The target is a DUF4019 domain-containing protein from an unclassified Pseudoalteromonas.

Target sequence, possibly one domain of the protein: MKKLLASLLWCVALTASAANESGEQVAEQWLSVVDAGNYGQSWQQSGTLFQSQVSKSQWQQALNSVRMPLGEAIKRQQTRVEKHSQLPGVPDGDYLIIQYQTEFKNKQDATEMLTLAKQPDGWHPVGYFIK

Starting nanobody, numbered sequentially rather than by an antibody scheme: QVQLVESGGGLVQAGGSLRLSCAASGSISNVLTMGWYRQAPGKQRDFLAVISSRGSTRYADSVKGRFTISRDNAKNTAYLQMNSLKVEDTAVYYCAAYIFALSPEAYWGQGTQVTVSS

Computed backbone of the complex, before any changes:
């Protein structure tokens, strides 16, 4: 008597490659922090150029004023990414501008734009705009 | 929403001075970085100067030593003092405001005409 053991064990070992945080990954993580209302943390993660221009408490007040009327973020889709070496009124460098189309509870058709600057330790947010 | 209103433009003779004002209003006006740009007919909008809410300034090379940006945070108002004006300074002058210093988009005023006659 032959026992039928059909066992197809297909184990694919997914090795995590060493992650280099792209500007796009940093942006998504940072927007998560903002969406959660952790505005102080969002300031802590911003670039030094931003921190020299805006205090933590000013930033917390500004984000609260802008984000509270919008309600919770429901859906966000990246729509464009642009690289720049020059931006008006700031030193030349490596900049990334990322555009999103975002649905909030109280605004179904918002555009978010995030500017990141490259620093020696990686990408950091330095600009944020909602319309 | 941020609203910006420029004032102080007009006609001035070459070598003269003019002071522009930009009053900001709205829920976040006290945290804005504010700047001045100008646009002559048929040209791109040119950066002139910027001032952060903490008072840090940066100037275009073309206007260093002649133009001074300042602000009054109690009034949420930025100023551009323009000295030693030249005919080449004739343009529409725009106020700009950013939530961050490096926003790719700005809130813009409607502009104020500056005309420098020889």
């Amino acid at each position: 008597m032959k026992k039928l053991l059909a066992s197809l064990l297909w184990c694919v070992a997914l090795t995590a490659s060493a992650a280099n945080e792209s500007g796009e990954q940093v942006a998504e993580q940072w927007l998560s922090v903002v969406d959660a209302g952790n505005y102080g943390q969002s300031w802590q993660q911003s670039g030094t150029l931003f921190q020299s221009q805006v205090s933590k408490s000013q930033w917390q007040q500004a984000l609260n004023s802008v984000r509270m009327p919008l309600g919770e973020a429901i859906k966000r889709q990246q729509t464009r990414v642009e690289k720049h070496s020059q931006l008006p009124g700031v030193p030349d460098g490596d900049y990334l501008i990322i555009q999103y189309q975002t649905e909030f509870k109280n605004k179904q058709d918002a555009t978010e734009m995030l500017t990141l600057a490259k620093q020696p330790d990686g990408w950091h947010p330095v600009g944020y705009f909602i319309k | 929403q941020v609203q910006l209103v420029e004032s102080g433009g007009g006609l001035v003779q070459a070598g003269g001075s003019l002071r522009l004002s930009c009053a900001a209003s709205g829920s976040i006006s006290n945290v804005l970085t504010m700047g001045w740009y100008r646009q002559a007919p048929g040209k791109q909008r040119d950066f002139l100067a910027v001032i952060s809410s903490r008072g840090s300034t940066r100037y275009a090379d073309s206007v260093k030593g002649r133009f001074t940006i300042s602000r009054d945070n109690a009034k949420n108002t930025a100023y551009l003092q323009m000295n030693s004006l030249k005919v080449e300074d004739t343009a529409v002058y725009y106020c700009a405001a950013y939530i961050f210093a490096l926003s790719p988009e700005a809130y813009w005023g409607q502009g104020t005409q500056v005309t420098v006659s020889s």

All structures and outcomes here are computational predictions, and none has been checked by experiment.

The first variant, with proline in place of the nanobody's Val50 and asparagine in place of its Tyr107, was computed to be unfavorable. Val50, in CDR2, had only grazed the target's Gly89, while Tyr107, in CDR3, had rested against the target's Phe129. The variant could not be placed on the target with confidence. Proline can disrupt a strand and asparagine cannot replace an aromatic surface, so either mutation could have been responsible. The starting design remained the template, the best design so far and the basis for the next variant.

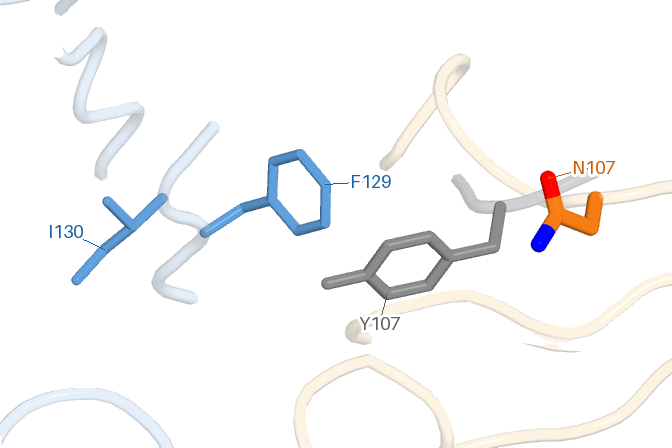
Asparagine in place of Tyr107 near the target's Phe129 and Ile130, with the old side chain gray, the new one orange and target residues blue. Only one of the repeated predictions is pictured each time, with dashes for its possible hydrogen bonds; the text follows the consensus of the predictions, so the two can differ.

Lysine in place of Arg54, together with tryptophan in place of Pro104, was predicted to be harmful. Arg54, in CDR2, had hydrogen-bonded to the backbone of the target's Gln51 and lain along Gln53, Val54 and Ser55. Pro104, in CDR3, had sat on the target's Ile97 and Met113. No reliable pose emerged. Lysine keeps the charge but has fewer hydrogen-bond donors, and tryptophan is much bulkier than proline and does not constrain the loop as proline does.

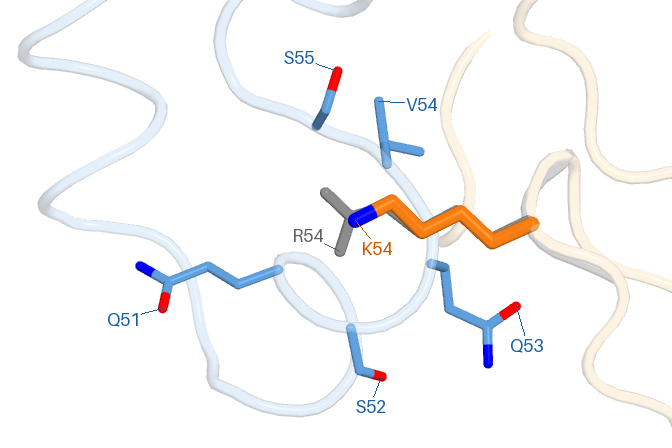
Lysine in place of Arg54, laid onto the template's pose beside target residues Gln51 to Ser55.

Putting glycine in place of Arg58 and leucine in place of Tyr107 was also computed to be unfavorable. Arg58, in CDR2, had leaned on the target's loop at Gly89 and Val90. Glycine removed that side chain, and leucine removed the ring that had met the target's Phe129. With the variant's position uncertain, the two effects could not be separated.

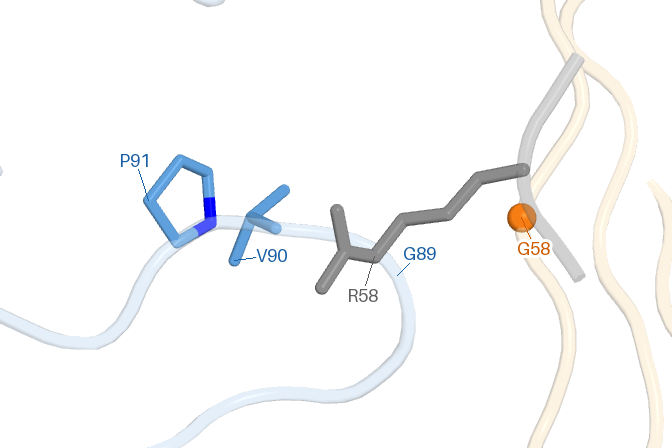
Glycine in place of Arg58, with the target's Gly89, Val90 and Pro91.

Glutamine in place of Arg54 and isoleucine in place of Leu102 were together predicted to be harmless, though no improvement. Gln54 kept only the contact with the target's Gln53. In CDR3, Leu102 had touched the target's Leu49, Val90 and Val126 and made a backbone hydrogen bond to Thr115, whereas Ile102 retained just Val90. The lost contacts were apparently dispensable in this pose, and the template was unchanged.

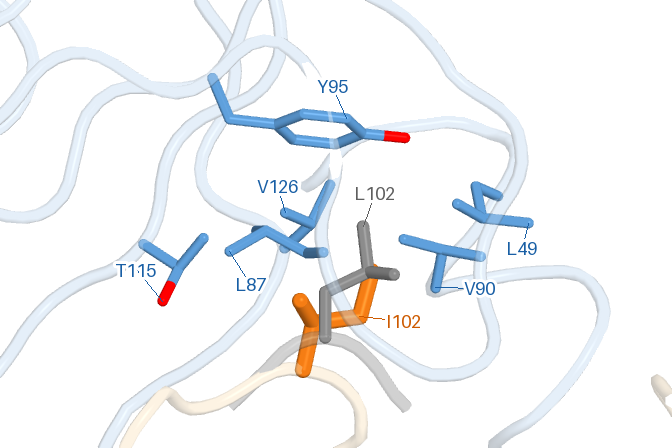
Isoleucine in place of Leu102, among target residues including Leu49, Val90, Thr115 and Val126.

A variant with phenylalanine in place of Ser53, leucine in place of Phe100 and valine in place of Leu102 was computed to be favorable. In CDR2, Ser53 had hydrogen-bonded to the backbone of the target's Gln53, while Phe53 lay against Gln58. In CDR3, Phe100 had contacted the target's Phe50, Trp59 and the strand from Val126 to Tyr128. Leu100 kept Trp59 and Tyr128 and added the helical residues Ala62 and Leu63. Val102 made only light contacts.

In CDR1, Leu32 took over the target's Ala62 from Ile28 and Val31 and also reached Val54. The smaller CDR3 side chains may have let the loops settle differently, but no single mutation could be credited. All three entered the template.

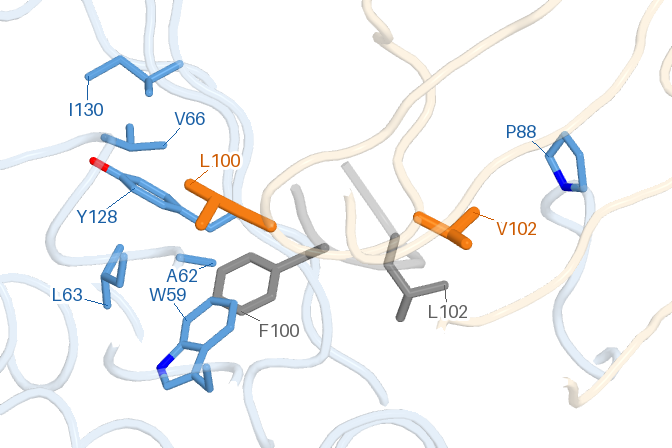
Leucine in place of Phe100 and valine in place of Leu102, with the old binder laid onto the new pose near the target's Trp59, Ala62, Pro88 and Tyr128.

Alanine in place of Arg58 with methionine in place of Leu100 was predicted to be very helpful. In the template, Arg58 had hydrogen-bonded to the backbone of the target's Gly89 and Val90, but Ala58 merely brushed that loop. The pose shifted, and Met100 lay against the target's Phe50, Gln53 and Val54, away from the Trp59 region that leucine had occupied. The nanobody's Val31 replaced Leu32 on the target's Val54 and Ala62 and regained Gln58.

Flexible, unbranched methionine may have suited this partly nonpolar patch, and removing the long arginine may have allowed the shift. Giving up hydrogen bonds was evidently compatible with a better design. Both mutations were carried forward.

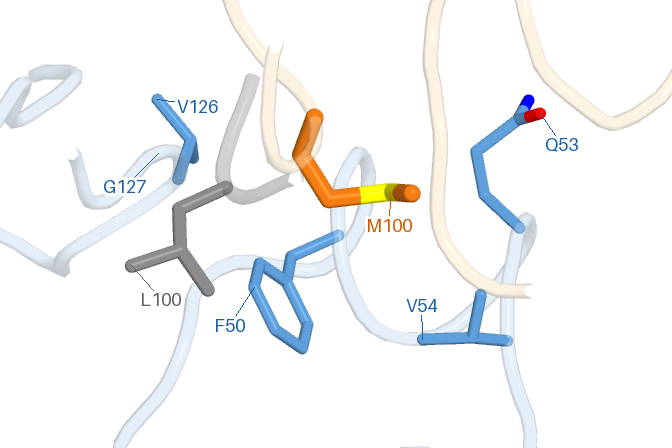
Methionine in place of Leu100, with the old binder laid onto the new pose near the target's Phe50, Gln53 and Val54.

Arginine in place of Ile99, phenylalanine in place of Met100 and leucine in place of Val102 were computed to be strongly unfavorable as a set. In the new template, Ile99 of CDR3 had nestled against the target's Trp59 and Tyr128 and formed a backbone-to-backbone hydrogen bond with Tyr128. Val102 had rested on the target's Leu87 and Pro88. The variant had no dependable pose. A charge beside the aromatic rings was a plausible cause, although the residues restored at 100 and 102 may also have fitted the shifted interface poorly.

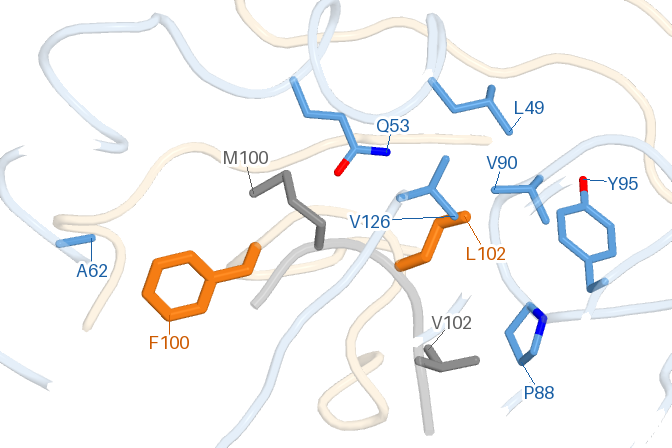
Phenylalanine in place of Met100 and leucine in place of Val102, with target residues including Leu49, Gln53, Pro88 and Val126.

With leucine in place of both Ile99 and Val102, the change was predicted to be very harmful. Leu99 touched the target's Val66 and Tyr128 but lost Trp59 and the backbone hydrogen bond. Leu102 slid from the target's Leu87 and Pro88 to Pro88 and Gly89. As the pose moved, Met100 left the target's Gln53 and Val54 for Trp30, Trp59 and Val126. Isoleucine and valine branch at the beta carbon and favor an extended backbone, so leucine may have preserved their nonpolar character without preserving the loop's shape.

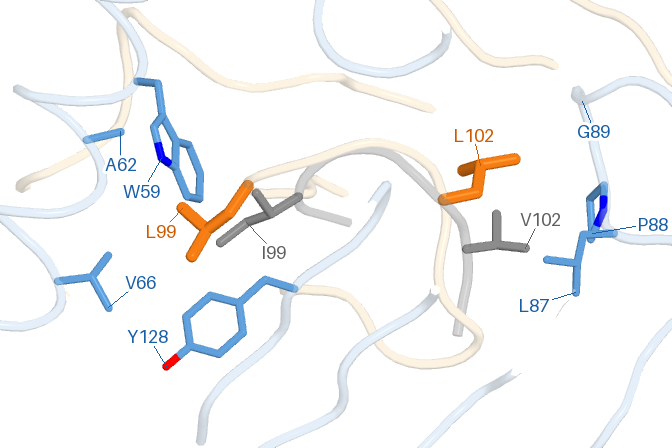
Leucine in place of Ile99 and Val102, near the target's Trp59, Val66, Pro88 and Tyr128.

The combination of leucine in place of Arg54 and arginine in place of Ala106 was computed to be highly unfavorable. Arg54 had lain against the target's Gln53 and hydrogen-bonded to it through its own backbone. Ala106, in CDR3, had been in slight contact with the target's Phe129. No confident placement was found. Leucine may have suited the polar glutamine poorly, or arginine may have crowded the edge of the interface.

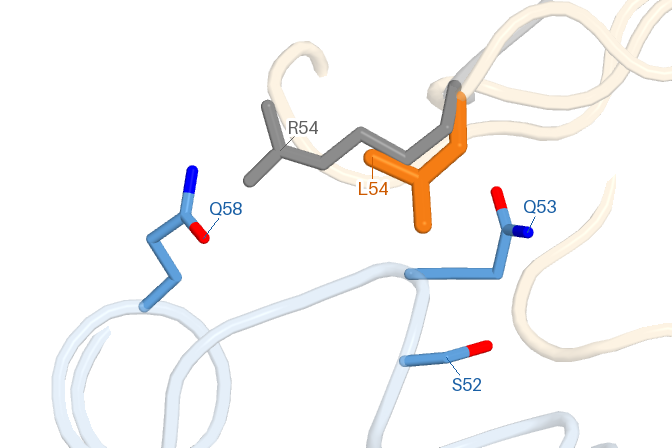
Leucine in place of Arg54, laid onto the template's pose beside the target's Ser52, Gln53 and Gln58.

Lysine in place of Ile99 alongside glycine in place of Ser103 was predicted to be severely harmful. Ser103, in CDR3, had lightly touched the target's sheet at Ile97, Met113, Thr115 and Phe129. Again the pose was unresolved. Lysine put a charge where isoleucine had met the target's Trp59 and Tyr128, and glycine may have loosened the loop.

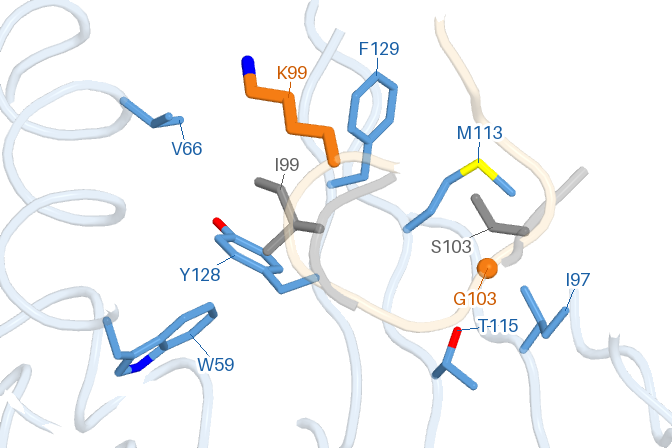
Lysine in place of Ile99 and glycine in place of Ser103, with target residues including Trp59, Met113, Tyr128 and Phe129.

Valine in place of Ala101, on its own, was computed to be favorable. This CDR3 alanine had contacted the target's Thr115 and Val126, with a backbone-to-backbone hydrogen bond to Val126. Valine kept all of that and also reached the target's Leu49 and Val90. Its extra methyl groups probably filled spare nonpolar space, and its preference for an extended backbone would suit pairing with a target strand. Val101 joined the template.

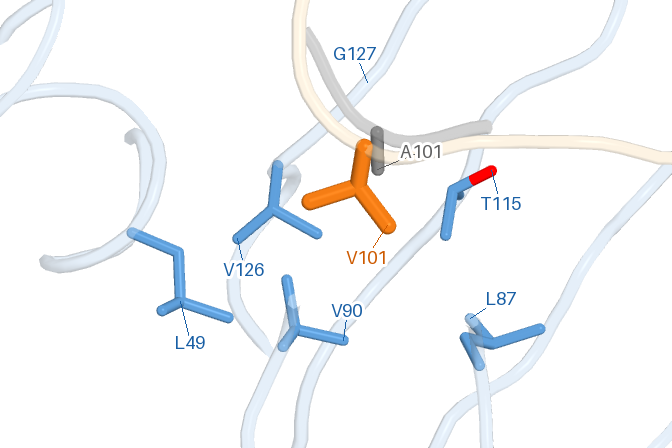
Valine in place of Ala101, among target residues including Leu49, Val90, Thr115 and Val126.

A variant carrying leucine in place of Val50, tyrosine in place of Phe53 and arginine in place of Tyr107 was predicted to be very harmful. In the template, Val50 had rested on the target's Pro88, and Phe53 had lain against Gln53 and made a backbone hydrogen bond to it. Tyr107 had both contacted the target's Phe129 and hydrogen-bonded to the backbone of Ile130. The variant could not be positioned reliably. Replacing Tyr107 was the most drastic chemical change, but the other two could have contributed.

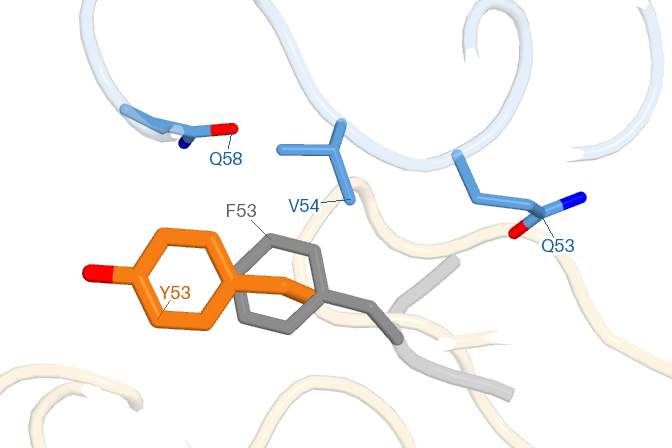
Tyrosine in place of Phe53, near the target's Gln53, Val54 and Gln58.

Proline in place of Ser103 was by itself computed to be strongly unfavorable. Of serine's light contacts with the target's sheet, only Thr115 remained. The pose shifted, with the nanobody's Val31 losing the target's Val54, Gln58 and Ala62, and Leu32 moving onto Val54, Trp59 and Ala62. A proline directly before Pro104 probably forced CDR3 into a different shape. A residue with little contact of its own could therefore still matter greatly.

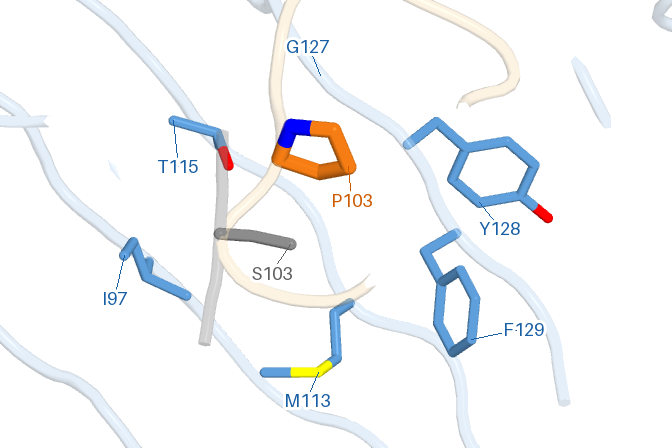
Proline in place of Ser103, with target residues including Ile97, Met113, Thr115 and Phe129.

Phenylalanine in place of Val31, serine in place of Ala58 and leucine in place of Ile99 were jointly predicted to be highly harmful. Val31 had fitted against the target's Val54, Gln58 and Ala62, but Phe31 found no stable contact, perhaps because it was too large. Ser58 grazed the target's Gly89 just as alanine had. Leu99 again gave up the target's Trp59 and the hydrogen bond to Tyr128 while gaining Val66. The pose moved, and Phe53 left the target's Gln53 for Gln58. Seeing the same losses at 99 with different accompanying mutations strengthened the case for isoleucine.

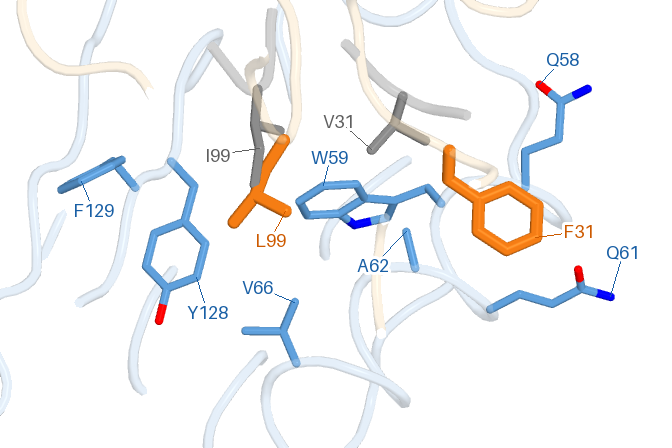
Leucine in place of Ile99 and phenylalanine in place of Val31, near the target's Gln58, Trp59, Ala62 and Tyr128.

Methionine in place of Val50 was computed to be unfavorable. It kept the target's Pro88 and added Gly89, and CDR1 gained contacts with the target's Ser65 and Ala62. However, Val101 lost the target's Leu49. The longer side chain may have nudged CDR3 out of its best fit, a cost that the added contacts did not offset.

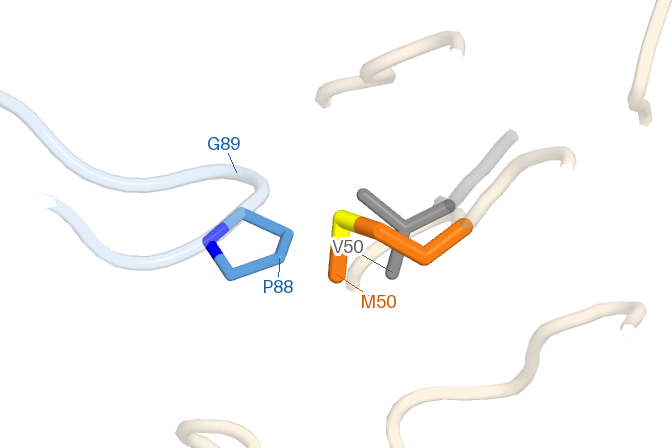
Methionine in place of Val50, beside the target's Pro88 and Gly89.

Leucine in place of Asn30 plus tryptophan in place of Val102 was predicted to be harmful. Position 30, in CDR1, touched the target only faintly with either residue. Trp102 kept the target's Leu87 and Pro88 and reached Ile97, but Val101 again lost Leu49, and Val31 traded the target's Gln58 for Trp59. The large ring may have disturbed its neighbor, although its effect was not isolated.

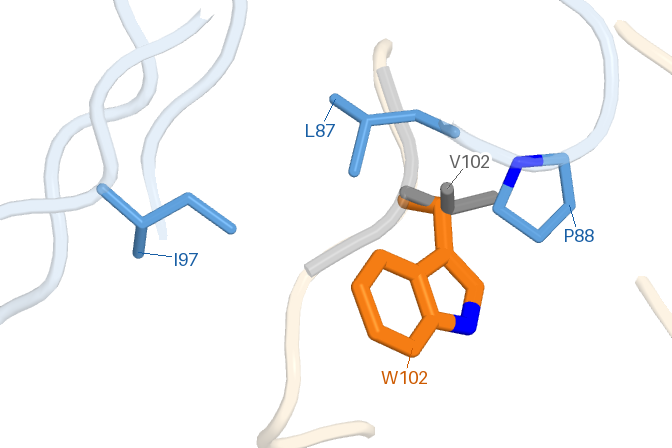
Tryptophan in place of Val102, with the target's Leu87, Pro88 and Ile97.

Tryptophan in place of Tyr107, a lone mutation, was computed to be very unfavorable. It still met the target's Phe129, but the hydrogen bond to the backbone of Ile130 disappeared. Ile99 also lost its backbone bond to the target's Tyr128, and Phe53 lost hold of Gln53. An aromatic ring was thus not enough. Tyrosine's size and hydroxyl group probably helped keep CDR3 aligned with the target strand.

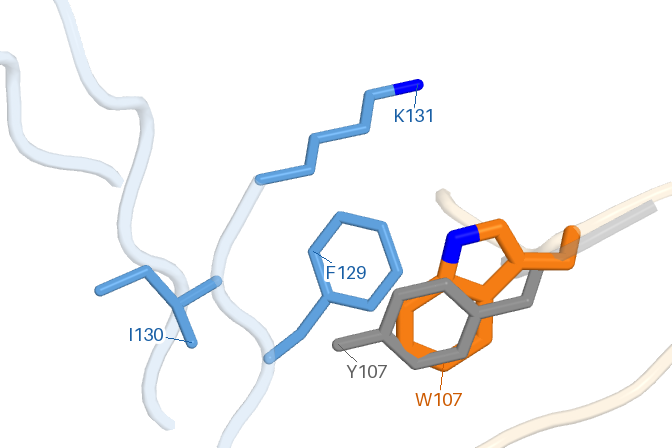
Tryptophan in place of Tyr107, near the target's Phe129, Ile130 and Lys131.

Arginine in place of both Ser27 and Tyr107 was predicted to be severely harmful. Ser27, in CDR1, had skimmed the target's helix at Ala62, Ser65 and Val66. The variant yielded no trustworthy pose. Arginine may have been too bulky at 27, and at 107 it replaced the ring beside the target's Phe129 with a flexible, charged side chain.

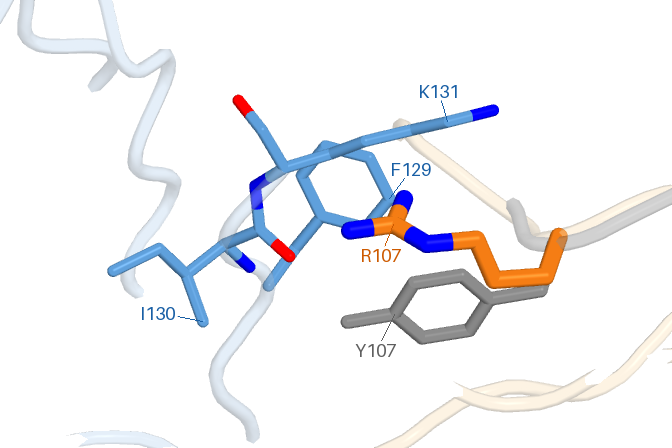
Arginine in place of Tyr107, laid onto the template's pose near the target's Phe129, Ile130 and Lys131.

The best design overall was the template carrying Phe53, Ala58, Met100, Val101 and Val102. It was computed to be far more favorable than the start, with a confidently predicted interface.

Final sequence: QVQLVESGGGLVQAGGSLRLSCAASGSISNVLTMGWYRQAPGKQRDFLAVISFRGSTAYADSVKGRFTISRDNAKNTAYLQMNSLKVEDTAVYYCAAYIMVVSPEAYWGQGTQVTVSS

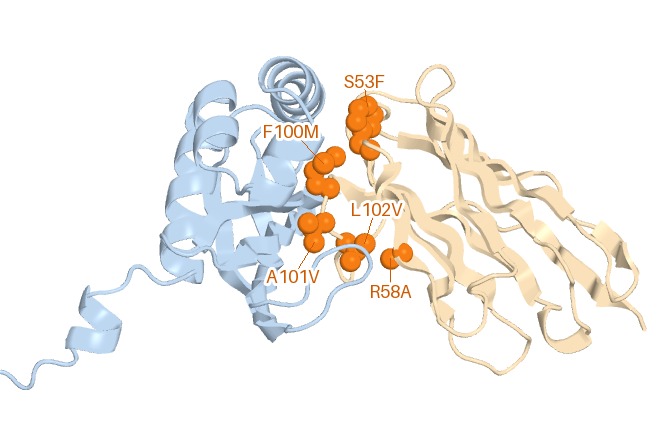
The final complex, with the target pale blue, the nanobody pale orange and the side chains that differ from the start as orange spheres.

The predictions favored a CDR3 that paired its backbone with the target's strand at Val126 and Tyr128 and covered the surrounding nonpolar surface. That meant isoleucine at 99 against the target's Trp59 and Tyr128, methionine at 100 against Phe50, Gln53 and Val54, valine at 101 reaching Leu49 and Val90, and a compact valine at 102 on Leu87 and Pro88. Ser103 and Pro104 ran over the target's sheet, and Tyr107 supplied both a ring for Phe129 and a hydrogen bond to Ile130. Around this core, the models favored small side chains at 31, 50 and 58, with Ser52, Phe53 and Arg54 of CDR2 holding the target's Gln53.

The clearest things to avoid, each tried alone, were proline at 103, tryptophan at 107 and methionine at 50. Charged residues or leucine at 99, other replacements for Tyr107 and bulky residues at 31 or 102 also fared poorly, though only in combinations. Added bulk was predicted to help at 101, where it extended the existing contacts without displacing the backbone hydrogen bond.